Mutating a minibinder against a Marivirga STAS/SEC14 domain-containing protein

Our target is a STAS/SEC14 domain-containing protein from Marivirga: MILIVFQPDPMLLLKRKTLLFTEELNYFKVVSRGERWHFAEVIQNANKIHQAIQKSPYKLVLLDYRETCYHLPQNQTFNLVKVFEIQLSKFKEVKIAVIVSNRSKEIGSFWSSVCRSKGLDCNIYNEVKEGENWLASHFSTY

We start from this minibinder: MSLLERMKEIFEEYYKPDDRDLIDTVEELYEDAEEDDDDPDEVLESVLMTLEIFGPSNPDHEPDRARQIERLRELQ

Folding the sequences together gives this model.
Amino acid sequence: MILIVFQPDPMLLLKRKTLLFTEELNYFKVVSRGERWHFAEVIQNANKIHQAIQKSPYKLVLLDYRETCYHLPQNQTFNLVKVFEIQLSKFKEVKIAVIVSNRSKEIGSFWSSVCRSKGLDCNIYNEVKEGENWLASHFSTY
Amino acid sequence: MSLLERMKEIFEEYYKPDDRDLIDTVEELYEDAEEDDDDPDEVLESVLMTLEIFGPSNPDHEPDRARQIERLRELQ
Repeated sequence: MILIVFQPDPMLLLKRKTLLFTEELNYFKVVSRGERWHFAEVIQNANKIHQAIQKSPYKLVLLDYRETCYHLPQNQTFNLVKVFEIQLSKFKEVKIAVIVSNRSKEIGSFWSSVCRSKGLDCNIYNEVKEGENWLASHFSTY
Repeated sequence: MSLLERMKEIFEEYYKPDDRDLIDTVEELYEDAEEDDDDPDEVLESVLMTLEIFGPSNPDHEPDRARQIERLRELQ
């Protein structure tokens, strides 16, 4: 019985440890993995990403969501967009390449909406190399 | 009294039962912080972000929300 039953979602536990931050030579790399089942997880991860970038000297960021999947109710879509709007508003003068896959198409949709509506320095790609190439065009500036 | 306990006290002082999604989200943030021994300053930022996302269900509560946010920011 027991503790295992009351931790029936080991993926939830994995999500709390699923951000990897790497300082590349010219940009800051964030890799996010795992399933997100609760809105609080999305907020926690957004804030952790912001804090890591803010503590770093980098103004060029690659944000890799290829291995992230959201399982949130559809009625949370408006609030999810607000999370990314608030997060992005804190990244003034930062350029962000967002990498997505079929697993993270919803996340790509949210980022695309925010980028279009706010005219911010971000672009969405399906391959890391594309994002790296875009960031590389700014290396001498930052 | 810990920073996490002070956050909870202030949040609960302005509790509005009809803000259920806000309350559920914030309580999950507290539970995760205690379970994972998260940095209380990060938790406070997440709570403040949540309050910005979930505006009060009743517009008459806007002054209480503003005061709640102000008191939480004083903990930073």

Every structure and binding outcome here is a computer prediction, and nothing has been measured at the bench.

Step 1. We begin with the binder mutations E28Q/S46N/T50L, and computed binding goes down sharply. In the starting binder, Glu28 rests against target His38 and Ala40, Ser46 hydrogen-bonds to target Asn47, and Thr50 meets target Ile43. Larger side chains at 46 and 50 may crowd the interface, but the variant cannot be placed reliably, so that is conjecture. The starting design remains the current lead.

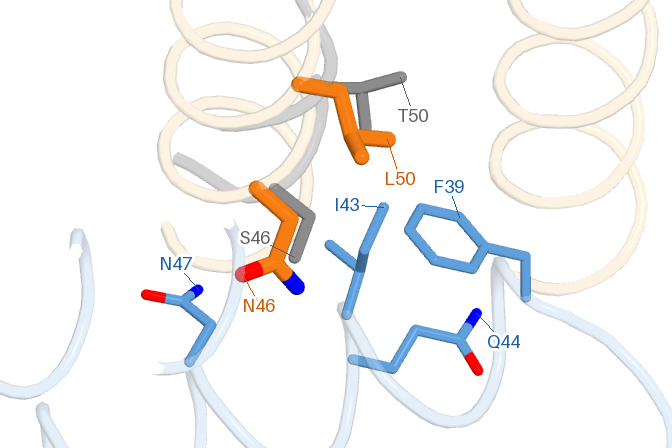
S46N/T50L overlaid on the earlier pose near target Ile43 and Asn47, with old side chains gray, new ones orange and target residues blue. Dashes in these pictures mark polar contacts in a single prediction; the text follows the consensus of the predictions, so the two can differ.

Step 2. D32N/E45A/I53V is predicted to be advantageous and becomes the current lead. Binder Asn32 preserves the hydrogen bond to target Gln44, while Ala45 gains a backbone hydrogen bond with target Asn47. The smaller Val53 lets go of target Ile43 and Ile86 but keeps Phe39, Asn79, Lys82 and Val83. We cannot separate the three contributions.

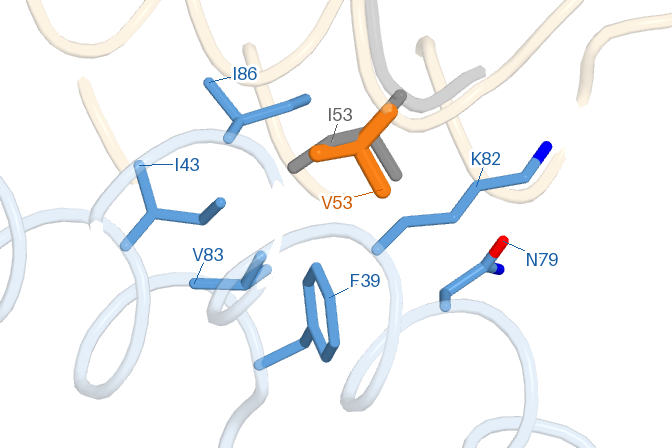
I53V among target Phe39, Ile43, Asn79, Lys82, Val83 and Ile86.

Step 3. E28L/V53I is computed to be unfavorable, so we drop it. Binder Leu28 touches target His38 and Ala40 as glutamate did, and Ile53 regains target Ile43 and Ile86. A salt bridge even appears elsewhere, although binder Met49 leaves target Asn47. These contacts do not readily explain the decline.

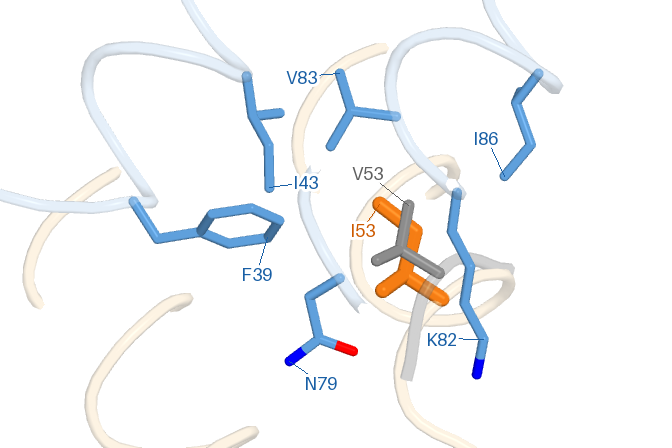
V53I with target Phe39, Ile43, Val83 and Ile86.

Step 4. With E28H/L29V, computed binding goes up, and we carry both forward. On the binder's second helix, His28 hydrogen-bonds to target His38, while Val29 stays against target Ala40 and Gln44 and adds a backbone hydrogen bond with the latter. Elsewhere, binder Asp24 bonds to target His38, Asp38 forms a salt bridge with target Lys48, and Glu42 meets target Gln51. Perhaps the pair lets the binder settle more snugly.

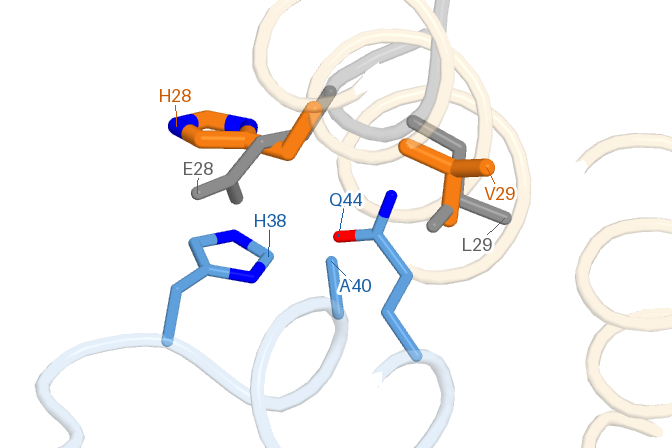
E28H/L29V beside target His38, Ala40 and Gln44.

Step 5. A33T/A45H/S46Q is far inferior by the score. Binder Gln46 trades serine's hydrogen bond with target Asn47 for one to the backbone of target Ala40, and His28 and Val29 lose their new hydrogen bonds. Since Thr33 and His45 hardly engage the target, the long glutamine may be displacing the neighboring helix.

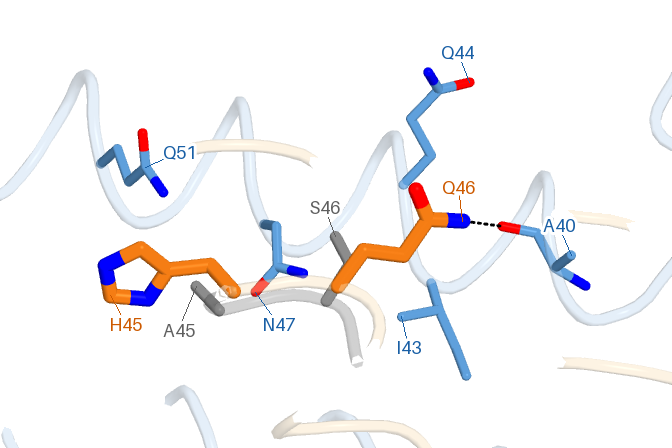
S46Q/A45H near target Ala40, Gln44, Asn47 and Gln51.

Step 6. For T25S/D41A/E42K, the predicted effect is strongly negative. Without threonine's methyl group, binder Ser25 only grazes target Ala40. Lys42 gives up glutamate's contact with target Gln51, and Ala41 makes no lasting contact. Loosening both helices at once is a plausible cause.

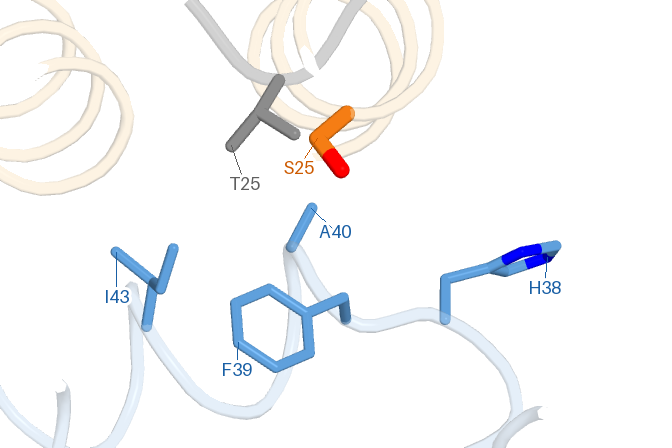
T25S next to target His38, Phe39 and Ala40.

Step 7. V29A/M49L/E52Y is predicted to be very damaging. In the current lead, Val29 sits against target Ala40 and Gln44, Met49 spans the hydrophobic target residues Ile43 and Ile86, and Glu52 has a backbone hydrogen bond with target Lys82. The variant yields no trustworthy complex, so we cannot tell which of these suffers.

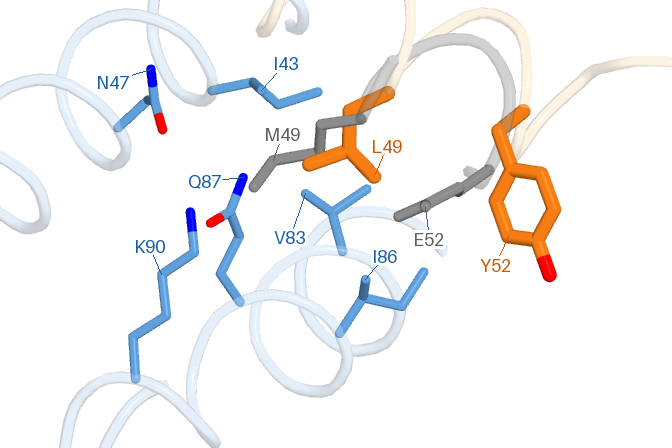
M49L/E52Y with target Ile43, Val83 and Ile86.

Step 8. With H28I/F54V, computed binding goes down steeply. Binder Ile28 still touches target His38, but its side chain cannot hydrogen-bond, and Asp24 loses its bond there too. Val54 keeps target Phe39 but, unlike the larger phenylalanine, misses Asn79. Either loss could matter.

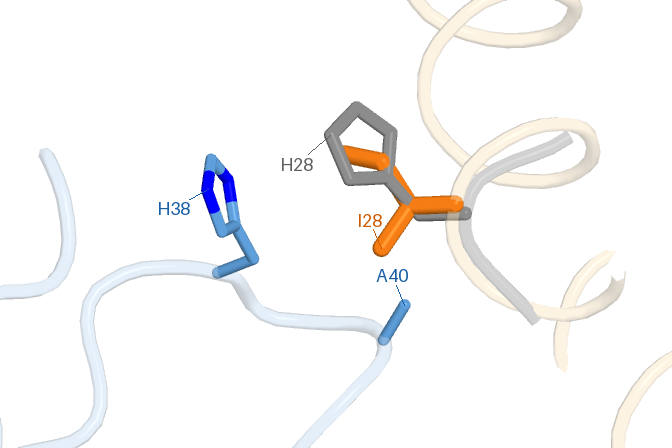
H28I beside target His38 and Ala40.

Step 9. A33Y/D38E is inferior by the score. Binder Tyr33 finds no steady partner for its ring, and Glu38 simply maintains the salt bridge to target Lys48. The backbone hydrogen bond between binder Val29 and target Gln44 disappears, which may reflect a shift in seating.

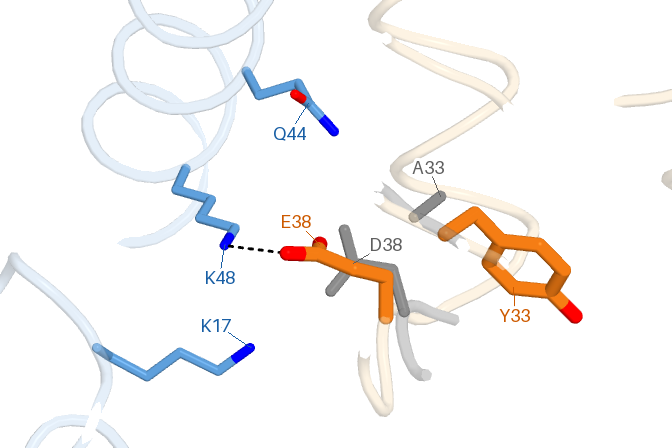
D38E/A33Y near target Lys17, Gln44 and Lys48, with the old binder overlaid on the new pose.

Step 10. N32Q/E42R is computed to be unfavorable. Binder Gln32, one carbon longer, touches target Gln44 without hydrogen-bonding to it. Arg42 does bond to target Gln51, but it brings positive charge close to target Lys48, whose salt bridge with binder Asp38 is lost. Repulsion and lost bonds probably outweigh the gain.

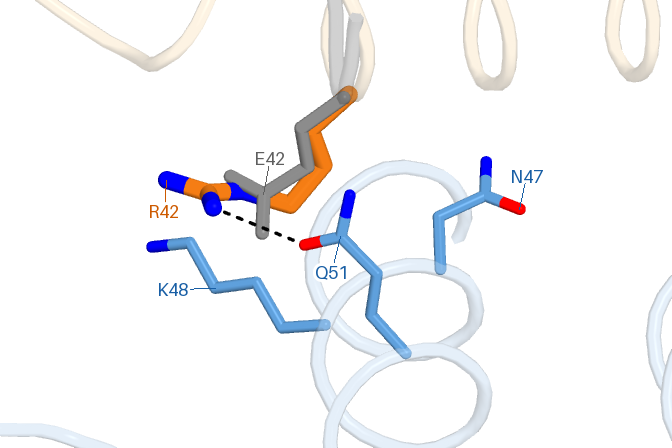
E42R among target Asn47, Lys48 and Gln51.

Step 11. R6K/H28E is predicted to be tolerated, with no real change, so the current lead stands. Binder position 6 has no stable target contact either way. Glu28 keeps a hydrogen bond to target His38 and also touches Ala40, perhaps offsetting the loss of binder Asp24's bond. So histidine is not the only workable polar residue here.

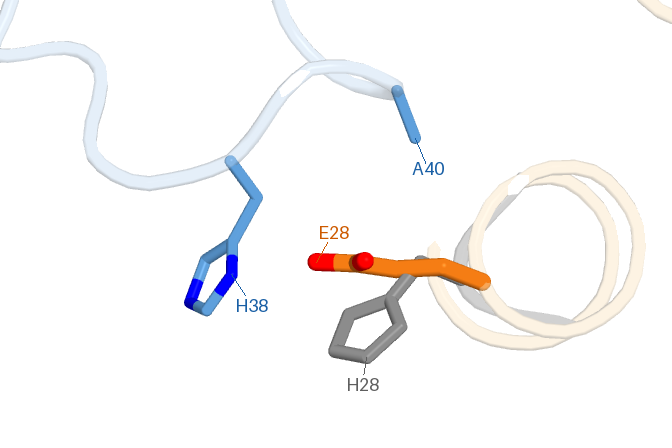
H28E facing target His38 and Ala40.

Step 12. A45Q/E52K leaves computed binding about level and is not adopted. Binder Gln45, like alanine, only skims target Asn47 and Gln51. Lys52 loses the backbone hydrogen bond with target Lys82, and Glu42 slips off target Gln51, suggesting that neither contact is essential.

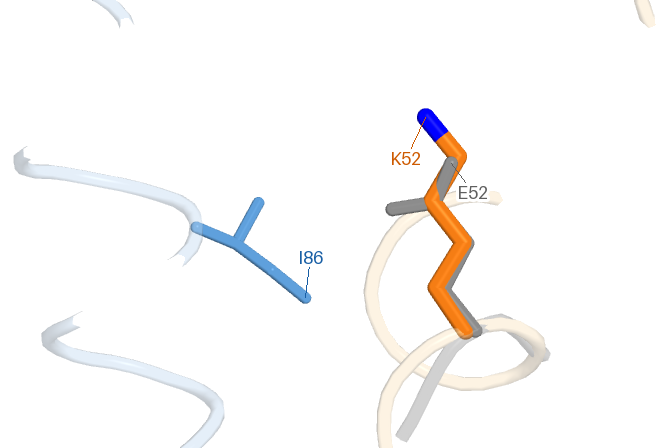
E52K near target Ile86.

Step 13. For D21N/V29A/V53I, the predicted effect is large and negative. Binder Asn21 remains marginal at target Gln76, and Ile53 again reaches target Ile43 and Ile86. Ala29 loses target Gln44 and scarcely reaches Ala40. Alanine may be too small, though isoleucine at 53 also featured in an earlier decline.

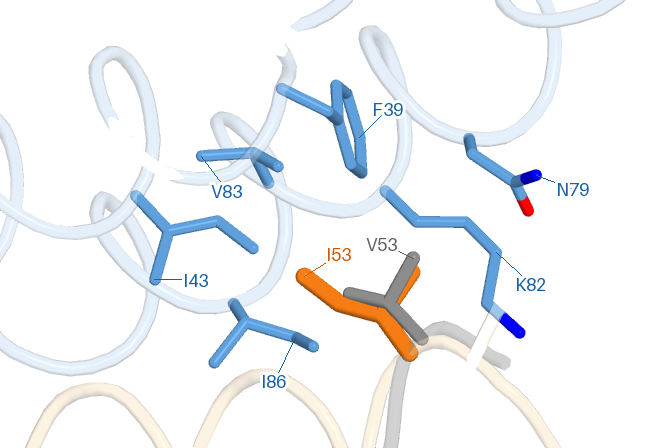
V53I amid target Phe39, Ile43, Lys82 and Ile86.

Step 14. V29W/E42Q is computed to be highly unfavorable. No dependable binding arrangement emerges, so we reason from the current lead. Its Val29 lies directly against target Ala40 and Gln44, where tryptophan may not fit. Changing Glu42, which touches target Gln51, could also contribute.

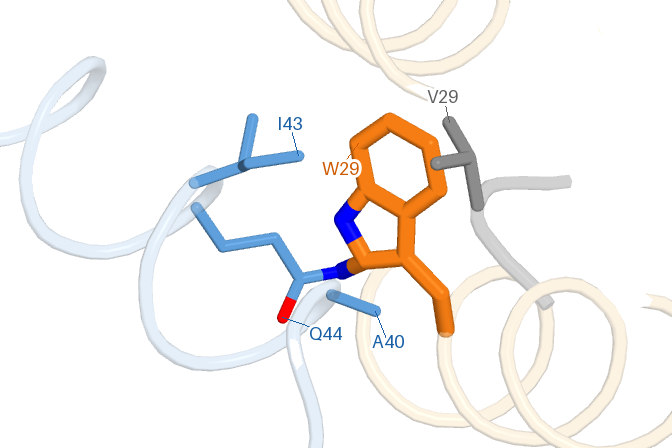
V29W with target Ala40, Ile43 and Gln44.

Step 15. V29S/T50A sends computed binding a long way down. Binder Ser29 loses target Gln44 and merely brushes Ala40, while Ala50 retreats from target Ile43. Binder Asn32 also loses its hydrogen bond to target Gln44. The two smaller side chains probably leave this patch underfilled.

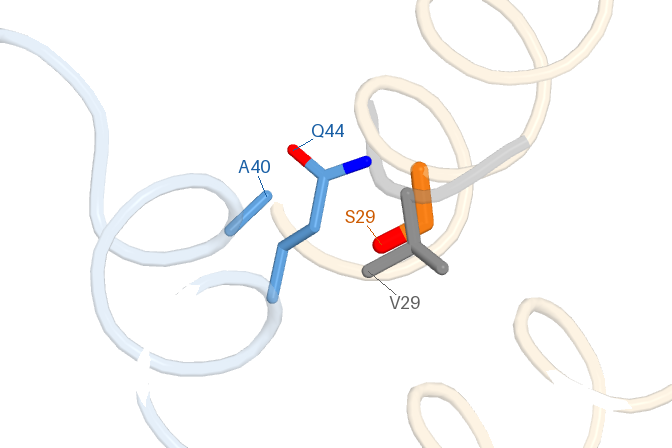
V29S beside target Ala40 and Gln44.

Step 16. H28F/D36G/E52D is predicted to be severely damaging. Binder Phe28 covers target His38, Ala40 and Glu41 but forfeits the hydrogen bond, and Asp52 loses the backbone bond with target Lys82. Position 36 has no steady contact before or after, although glycine could destabilize the binder's helix.

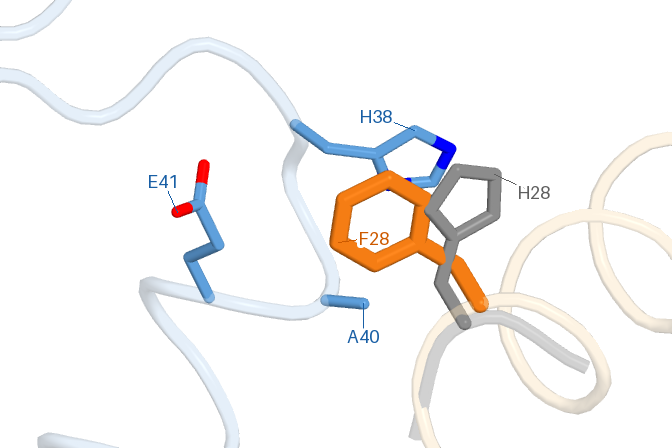
H28F alongside target His38, Ala40 and Glu41.

Step 17. D21Q/E42V is computed to be favorable and becomes the current lead. Binder Gln21 only brushes target Gln76 and Asn79. Val42, however, nestles against target Asn47, Lys48 and Gln51, and binder Asp39 gains a hydrogen bond to that glutamine. Valine plausibly suits the carbon portions of these polar side chains, though neither mutation is tested alone.

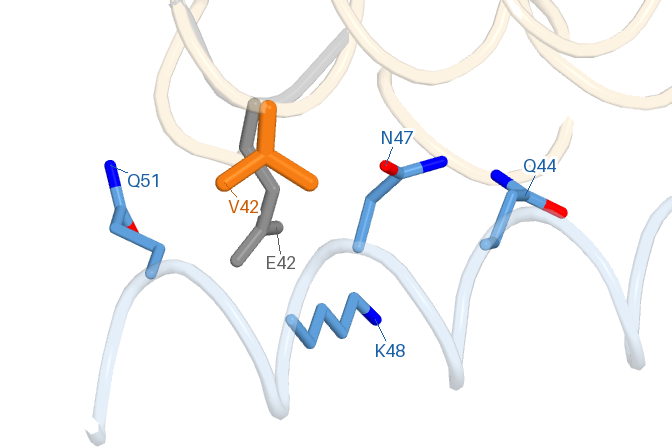
E42V among target Asn47, Lys48 and Gln51, with the old binder overlaid on the new pose.

Step 18. T25E/T50S is about equal by the score, so we keep the current lead. Binder Glu25 hydrogen-bonds to the backbone of target Phe39 and Ala40, and Gln21 bonds to target Gln76, but Asp24 loses its bond to target His38. These changes may cancel. Ser50, like threonine in this lead, hardly meets target Ile43.

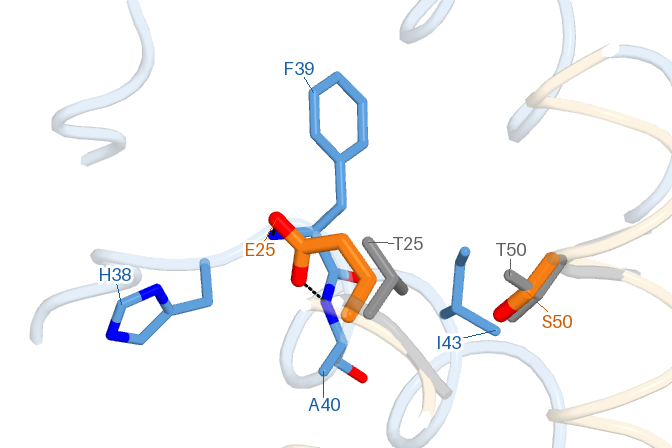
T25E/T50S near target His38, Phe39, Ala40 and Ile43.

The best design overall comes from step 17 and carries D21Q/E28H/L29V/D32N/E42V/E45A/I53V. Its computed binding is far above that of the start, and its interface is confidently predicted. Here is its sequence: MSLLERMKEIFEEYYKPDDRQLIDTVEHVYENAEEDDDDPDVVLASVLMTLEVFGPSNPDHEPDRARQIERLRELQ

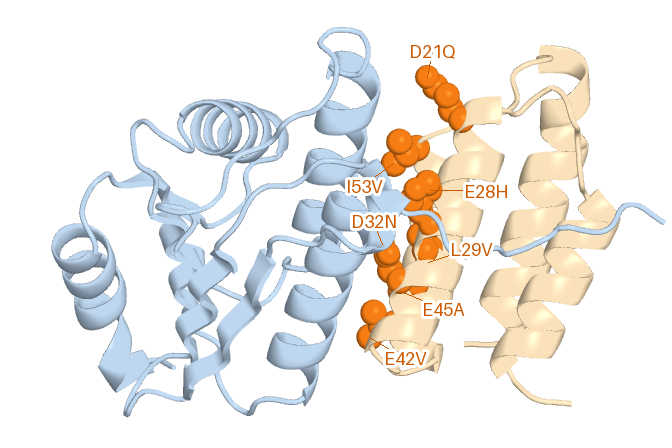
The final complex, with the target pale blue, the binder pale orange and side chains that differ from the start as orange spheres.

So what does this target want? Because mutations came in groups, preferences at single positions are inferences. On the binder's second helix, the predictions favor hydrogen-bonding partners for target His38, namely Asp24 and histidine or glutamate at 28. They favor a compact valine at 29 against target Ala40 and Gln44, with Asn32 bonding to that glutamine and threonine or glutamate at 25.

In the following loop, they favor acidic Asp38 and Asp39 opposite target Lys48 and Lys55. The third helix presents a small hydrophobic Val42 and a short polar Ser46 to target Asn47. Binder Met49, Val53 and Phe54 then cover the target's hydrophobic patch of Phe39, Ile43, Val83 and Ile86, while binder positions 45 and 52 allow some variation.

The predictions disfavor variants with very small or bulky residues at binder position 29, nonpolar ones at 28, positive charge at 42, longer side chains at 46, isoleucine at 53 or valine at 54. Throughout, they favor matched size, charge and hydrogen bonding over simply touching more of the target.